Shaping a nanobody against the DNA-binding protein HU

The starting design is a nanobody that sits against a set of strands and loops in the DNA-binding protein HU of Furfurilactobacillus siliginis. Every structure and every effect described here comes from comparing computer-predicted interfaces, and none is measured.

Target sequence: MENKTTKKELVKQVATTTKVSQATTASIVNALLEQIGDELAAGRTVEIRRFGTFSAYTNKKRIVNNINGEQVTVPEHQLAKYRCGSGVREKLNK

Starting nanobody: DVQLVESGGGSVQAGGSLRLSCAASGRSFSDLIFAWFRQAPGKEREFVVAIVAVSGSTSYADSVKGRFTISVDNAKDTVYLQMNSLKPEDTAVYYCAAFDIDDTGPTGYLYWGLGTQVTVSS

Backbone model:
């Protein structure tokens, strides 16, 4: 089917690499992901050296045309983005 | 891969009220921005209102502002359009539409329901 790796699969691999139980690894991973979300919700940028930066930004209200030309007034909303760090960029460009 | 099913259309006298519902499935409700469009006979489909499901942020066309209220029930994955003070010119087929909050650009795909008829008689 497909071309993705889930959190469960990441936890399994990390647990193997670190020789930590999957239960403990999952607990730590879940807490880390939750903390990143909380920092973004508080308006802070999350920087993890060489891995990348997470930040939140506001898409302002705007009028857009979709593929079919229908005009939509999209309300203001917040999104998060990731900008990869040098370590990840190097892995992607081998 | 988003399915939208409208309901609640019908006939009402001018000055009356109707509530439309749009049930969504296929994707996480909080990932979606919903819109209502309408199309009167012989006219192009026009934007009515939009809502960001996760935040409740809204936008309204000038012609319906103050009369129509959009809302969401995240527990039921359903969008509502409360239409008050209805006028004969509100007569149209009303369509629920949705798109991904991350894909609002010109290349974004808009998912559509089949529509529900609203008729306002004088």

Residues are numbered sequentially along each chain, with no antibody numbering scheme. The binder's framework residues F37 and F47 rest on target V72, and its W112 on target E70. In CDR2, A50 and V52 lie against target P75, while S57 and S59 hydrogen-bond to the backbone of target E76 and T73, respectively. In CDR3, F99 covers target V72 and V74, I101 meets target H77 and L79, T104 hydrogen-bonds to target R62, and L110 leans on target N66.

All mutations are in the binder. Each round is compared with the baseline, the best design up to that point.

Round 1 tests S59N/L110D, and the nanobody is predicted to bind far more weakly. S59 had bonded to the backbone of target T73, and L110 had offered a nonpolar surface to target N66. A longer amide might spoil the first contact and a charge the second, but the variant has no reliable placement to show which matters.

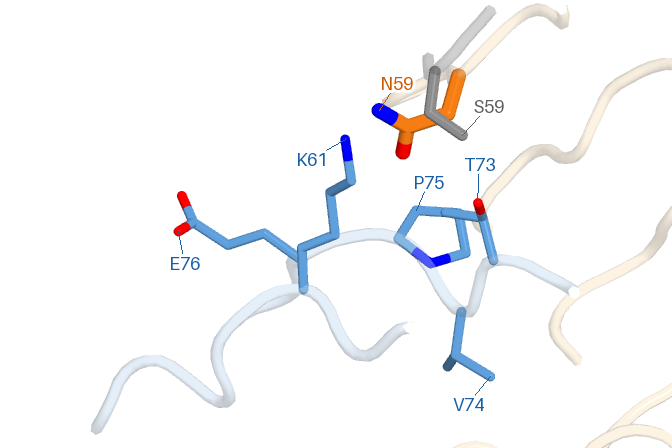
S59N beside target K61, T73 and P75, with the old side chain gray, the new one orange and the target's residues blue. Each close-up shows one of several predicted models, with close polar atoms joined by dashes; the text counts only contacts that most of the models share.

With V52F/L110W in round 2, the modelled interface deteriorates sharply. Aromatic rings replace the valine on target P75 and H77 and the leucine on target N66. Crowding is a plausible cause, though the new contacts cannot be established.

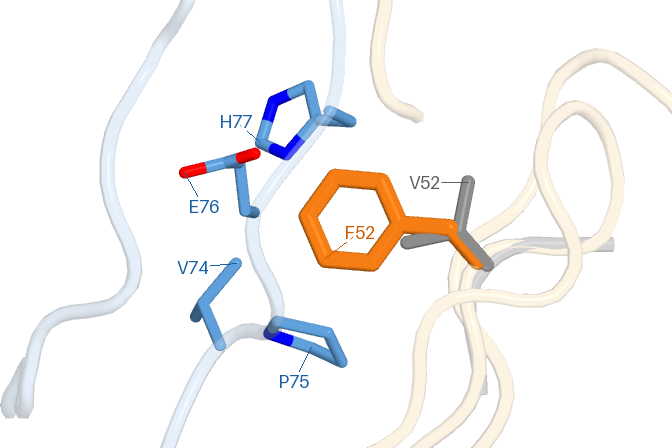
V52F near target P75 and H77, with the variant laid onto the earlier design's pose.

Round 3, T58Y/T107V, leaves predicted binding about the same. Position 58 only grazes target P75 with either side chain. Swapping the hydroxyl of T107 for a methyl group brings closer contact with the nonpolar target I67, but binder F99 loses target V72, which may offset the gain.

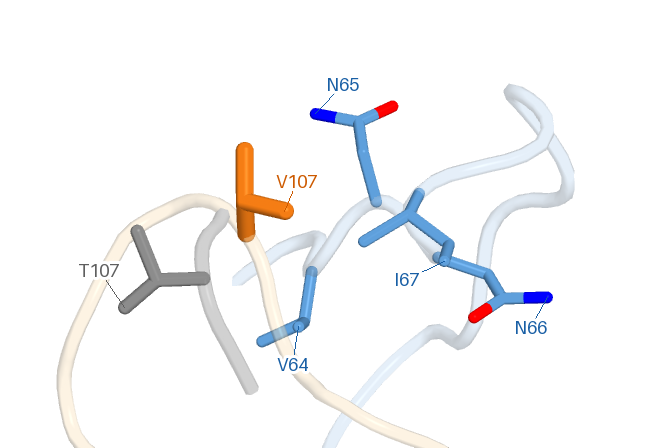
T107V near target N66 and I67, with the old binder laid onto the new pose.

T58Y/G108W in round 4 also makes little difference to the modelled interface. Y58 remains peripheral, while the tryptophan reaches target V64 and V74, where glycine had only brushed target N66 and I67. Meanwhile binder I101 loses target L79, and binder T104 its bond to target R62, so the large ring seems to trade one set of contacts for another.

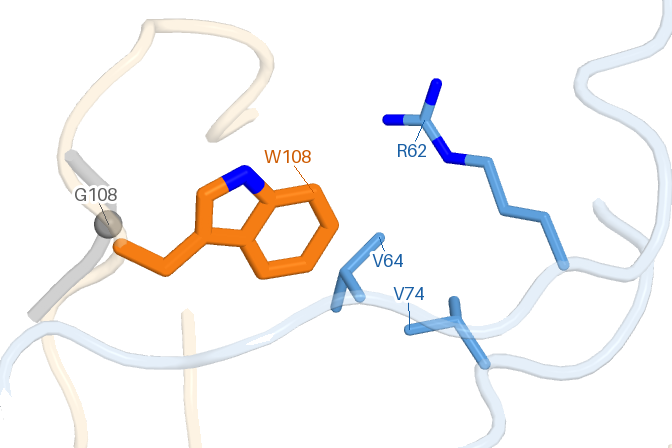
G108W with target R62, V64 and V74.

In round 5, F99V/I101Y is predicted to destabilize the complex severely. It shrinks the side chain covering target V72 and V74 and enlarges the one against target H77 and L79. A gap or a clash could result, but the binder's position is too uncertain to tell.

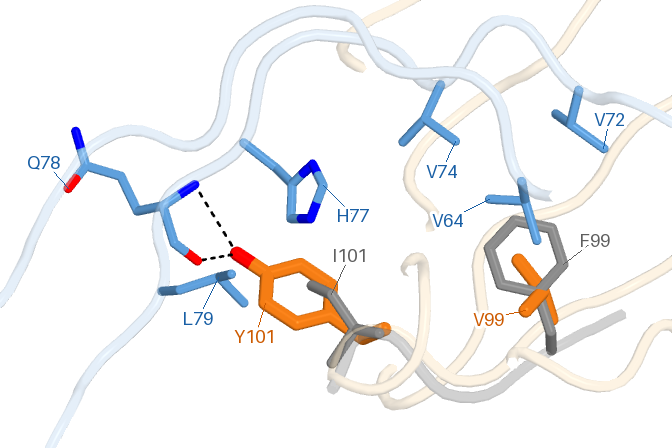
F99V/I101Y among target V72, V74, H77 and L79.

Round 6 brings S59G/F99S, and predicted binding is again much weaker, with no dependable pose. Glycine has no hydroxyl for the backbone of target T73, and a small polar serine is probably a poor substitute for a phenyl ring over target V72 and V74.

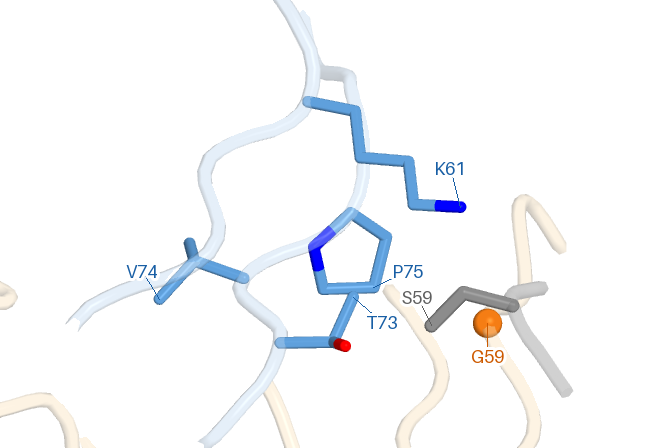
S59G near target T73, V74 and P75.

The modelled interface deteriorates with S59G/G108D in round 7. G59 loses the hydrogen bond and merely skims target K61, T73 and P75. D108 finds no lasting partner, as might be expected of a charge near a largely nonpolar patch, and binder F99 loses target V72.

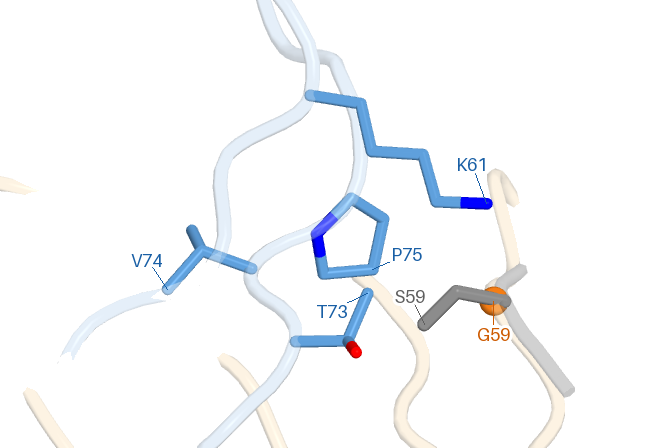
S59G with target K61, T73 and P75.

Round 8 tests D102Y/G108I, which is predicted to bind more tightly and becomes the baseline. Y102 lies against target L79, which the aspartate had hardly reached. I108 nestles against target V64, N66 and V72, and its backbone hydrogen-bonds to the backbone of target N65 and I67, much as neighboring strands pair. Binder T107 also settles on target I67, although the F99 contact with target V72 and the T104 bond to target R62 are lost. Both mutations put a larger, hydrophobic side chain on exposed nonpolar surface, and their contributions cannot be separated.

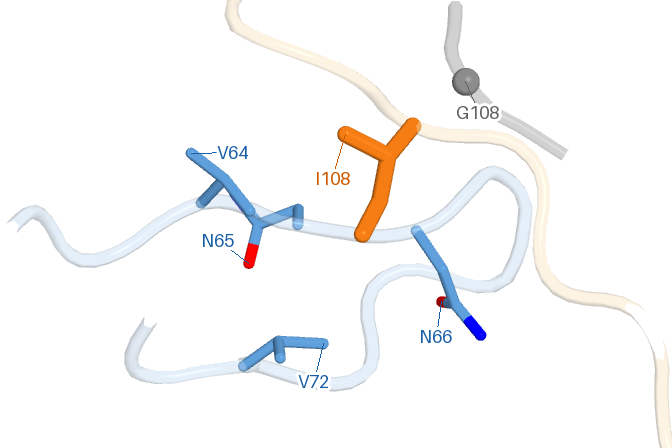
G108I against target V64, N65, N66 and V72.

A50M/T58N, in round 9, is predicted to destabilize the complex greatly, and no trustworthy pose emerges. A50 already touched target P75 with a single methyl group, so methionine may not fit. T58 had little contact to lose, though an effect of asparagine cannot be excluded.

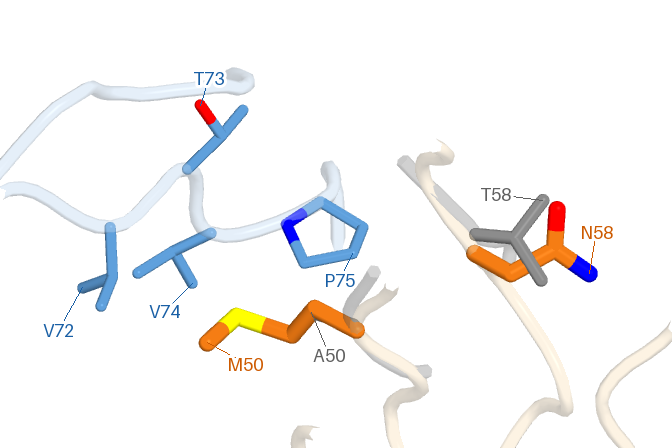
A50M/T58N near target T73, V74 and P75.

In round 10, A50Y/S57K is predicted to bind far more weakly. Position 50 again grows beside target P75, and lysine removes the hydroxyl that bonded to the backbone of target E76. A nearby glutamate might seem to invite a positive charge, but the model finds no convincing arrangement for this variant.

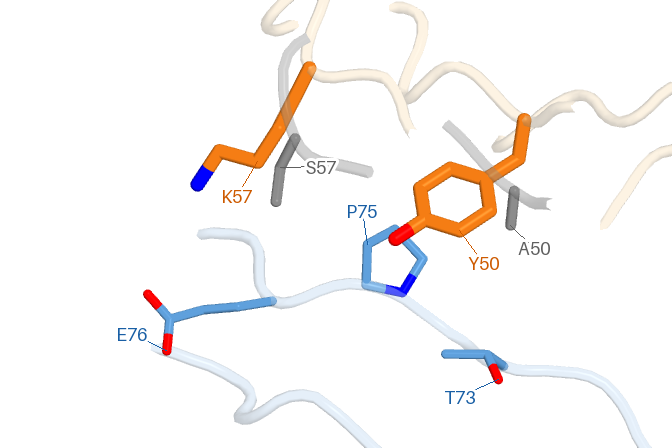
A50Y/S57K near target T73, P75 and E76.

Round 11, I101L/I108L, leaves the modelled interface essentially level. L108 reproduces the contacts of isoleucine, including the backbone pairing, and L101 keeps target H77 and L79 while adding a backbone hydrogen bond to H77. Binder Y102 gains a bond to the backbone of target A80, and binder F37 loses target V72. These similar side chains appear interchangeable, and the baseline keeps its isoleucines.

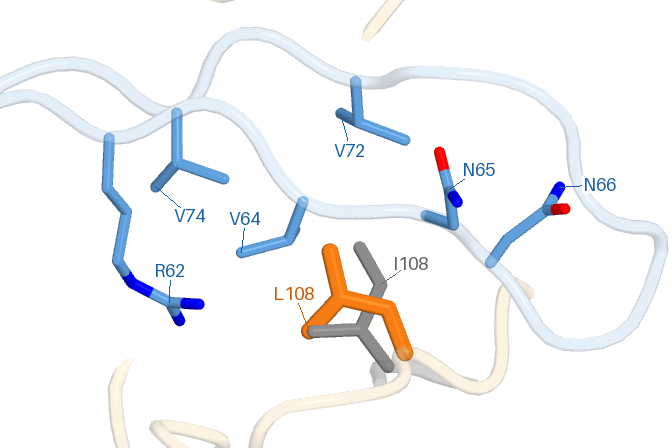
I108L against target V64, N65, N66 and V72.

With S30K/I101P in round 12, the modelled interface improves, and both mutations join the baseline. Position 30 has no persistent target contact before or after. P101 keeps target L79 but gives up H77, which binder I33 now touches. Binder Y102 bonds to the backbone of target A80, while binder Y109 loses target I67. Proline restricts backbone motion and may hold CDR3 in a useful shape, but the contacts alone do not explain the gain or assign it to either mutation.

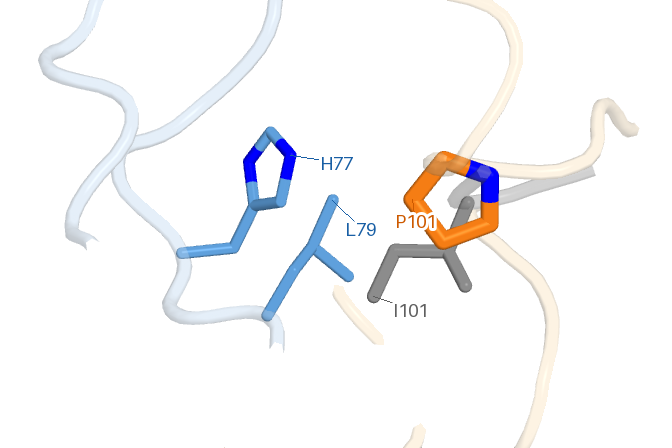
I101P beside target H77 and L79.

Round 13 introduces Y102L/P106R, and the nanobody is predicted to bind more weakly. Leucine still touches target L79 but lacks the hydroxyl to bond with target A80. R106 forms a backbone hydrogen bond with target N65, which the proline had only skirted, yet the pair is a net loss.

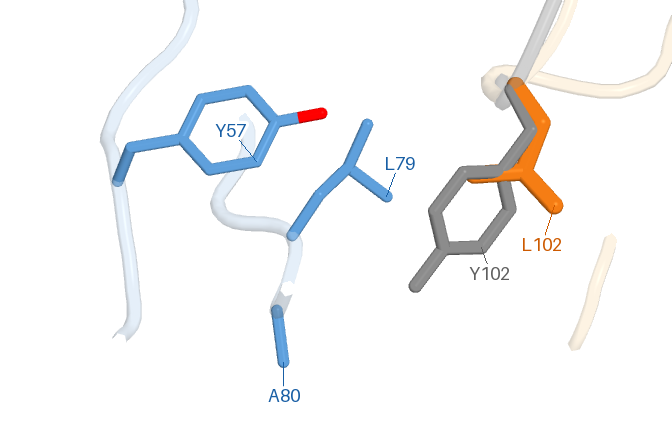
Y102L with target Y57, L79 and A80.

S59D/Y102L in round 14 is predicted to destabilize the complex substantially. D59 gains a salt bridge with target K61 and touches target T73 and P75, but loses the bond to the T73 backbone. The bond from position 102 to target A80 disappears again, as do the binder's S57 bond to target E76 and its P101 contact with target L79. An exposed salt bridge seems poor compensation for these losses.

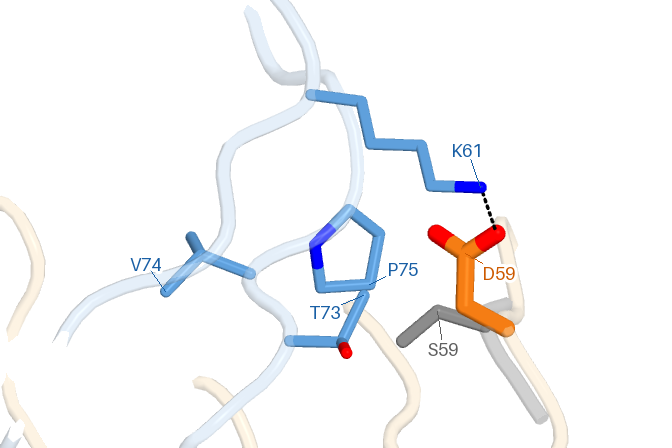
S59D with target K61, T73 and P75.

For I33Y/F99I in round 15, the modelled interface deteriorates heavily. Tyrosine adds bulk where I33 met target H77, and isoleucine removes the flat ring that lay on target V74. With no credible pose, either could be responsible.

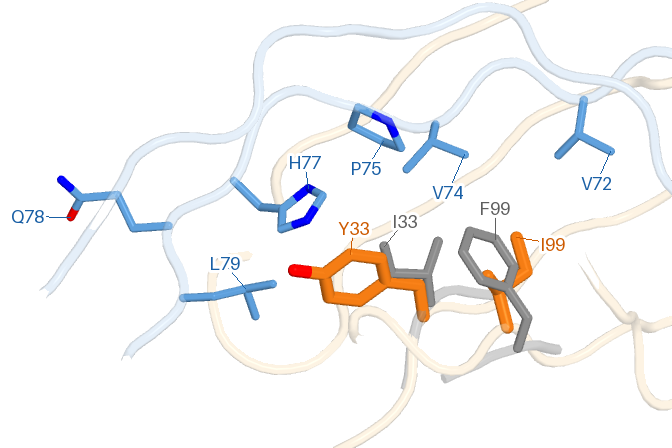
I33Y/F99I near target V74, P75 and H77.

Round 16 tests I51M/Y102W, and predicted binding weakens. Position 51 stays at the fringe of target P75. Tryptophan spreads over target Y57, L79, A80 and K81, but makes no hydrogen bond to A80. As with leucine, this suggests that the tyrosine's hydroxyl is worth more than nonpolar contact alone.

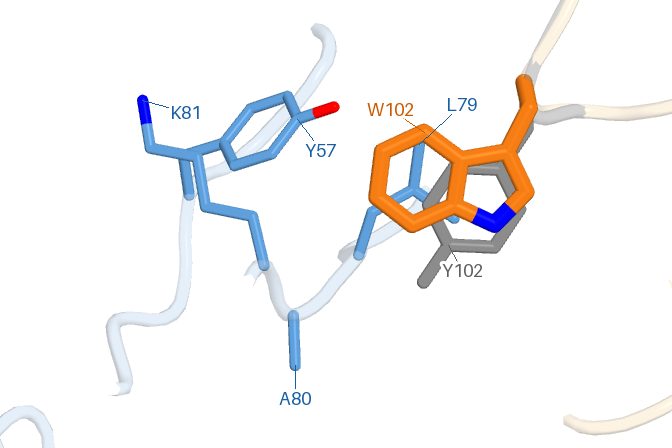
Y102W against target Y57, L79, A80 and K81.

The best design overall is that of round 12, carrying S30K/I101P/D102Y/G108I. It is predicted to bind far more tightly than the start, with moderate confidence in its modelled interface, which also includes a salt bridge from binder R45 to target E70.

Final nanobody: DVQLVESGGGSVQAGGSLRLSCAASGRSFKDLIFAWFRQAPGKEREFVVAIVAVSGSTSYADSVKGRFTISVDNAKDTVYLQMNSLKPEDTAVYYCAAFDPYDTGPTIYLYWGLGTQVTVSS

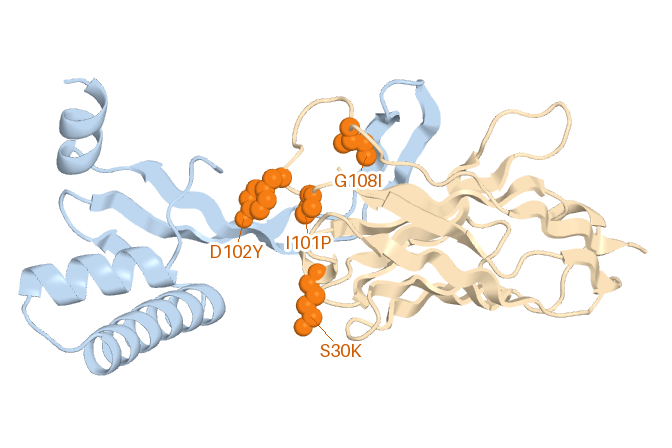
The whole final complex, with the target pale blue, the binder pale orange and the side chains that differ from the start as orange spheres.

For this target, the predictions favor a binder that covers nonpolar side chains while hydrogen-bonding to exposed backbone. Binder position 108 suits isoleucine or leucine, which lies on target V64, N66 and V72 while its backbone pairs with N65 and I67. Position 102 suits tyrosine, which serves both target L79 and the backbone of A80, with proline beside it at 101. The predictions also favor keeping phenylalanines at binder 47 and 99 over target V72 and V74, compact residues at binder 50 and 52 against target P75, and serines at binder 57 and 59 for the backbone of target E76 and T73.

They disfavor added bulk at binder 33, 50 or 52, smaller side chains at 99, replacement of L110, aspartate at 108, and giving up a hydrogen bond to the target's backbone for a salt bridge or a larger ring. Because the mutations come in pairs, each of these preferences remains an inference.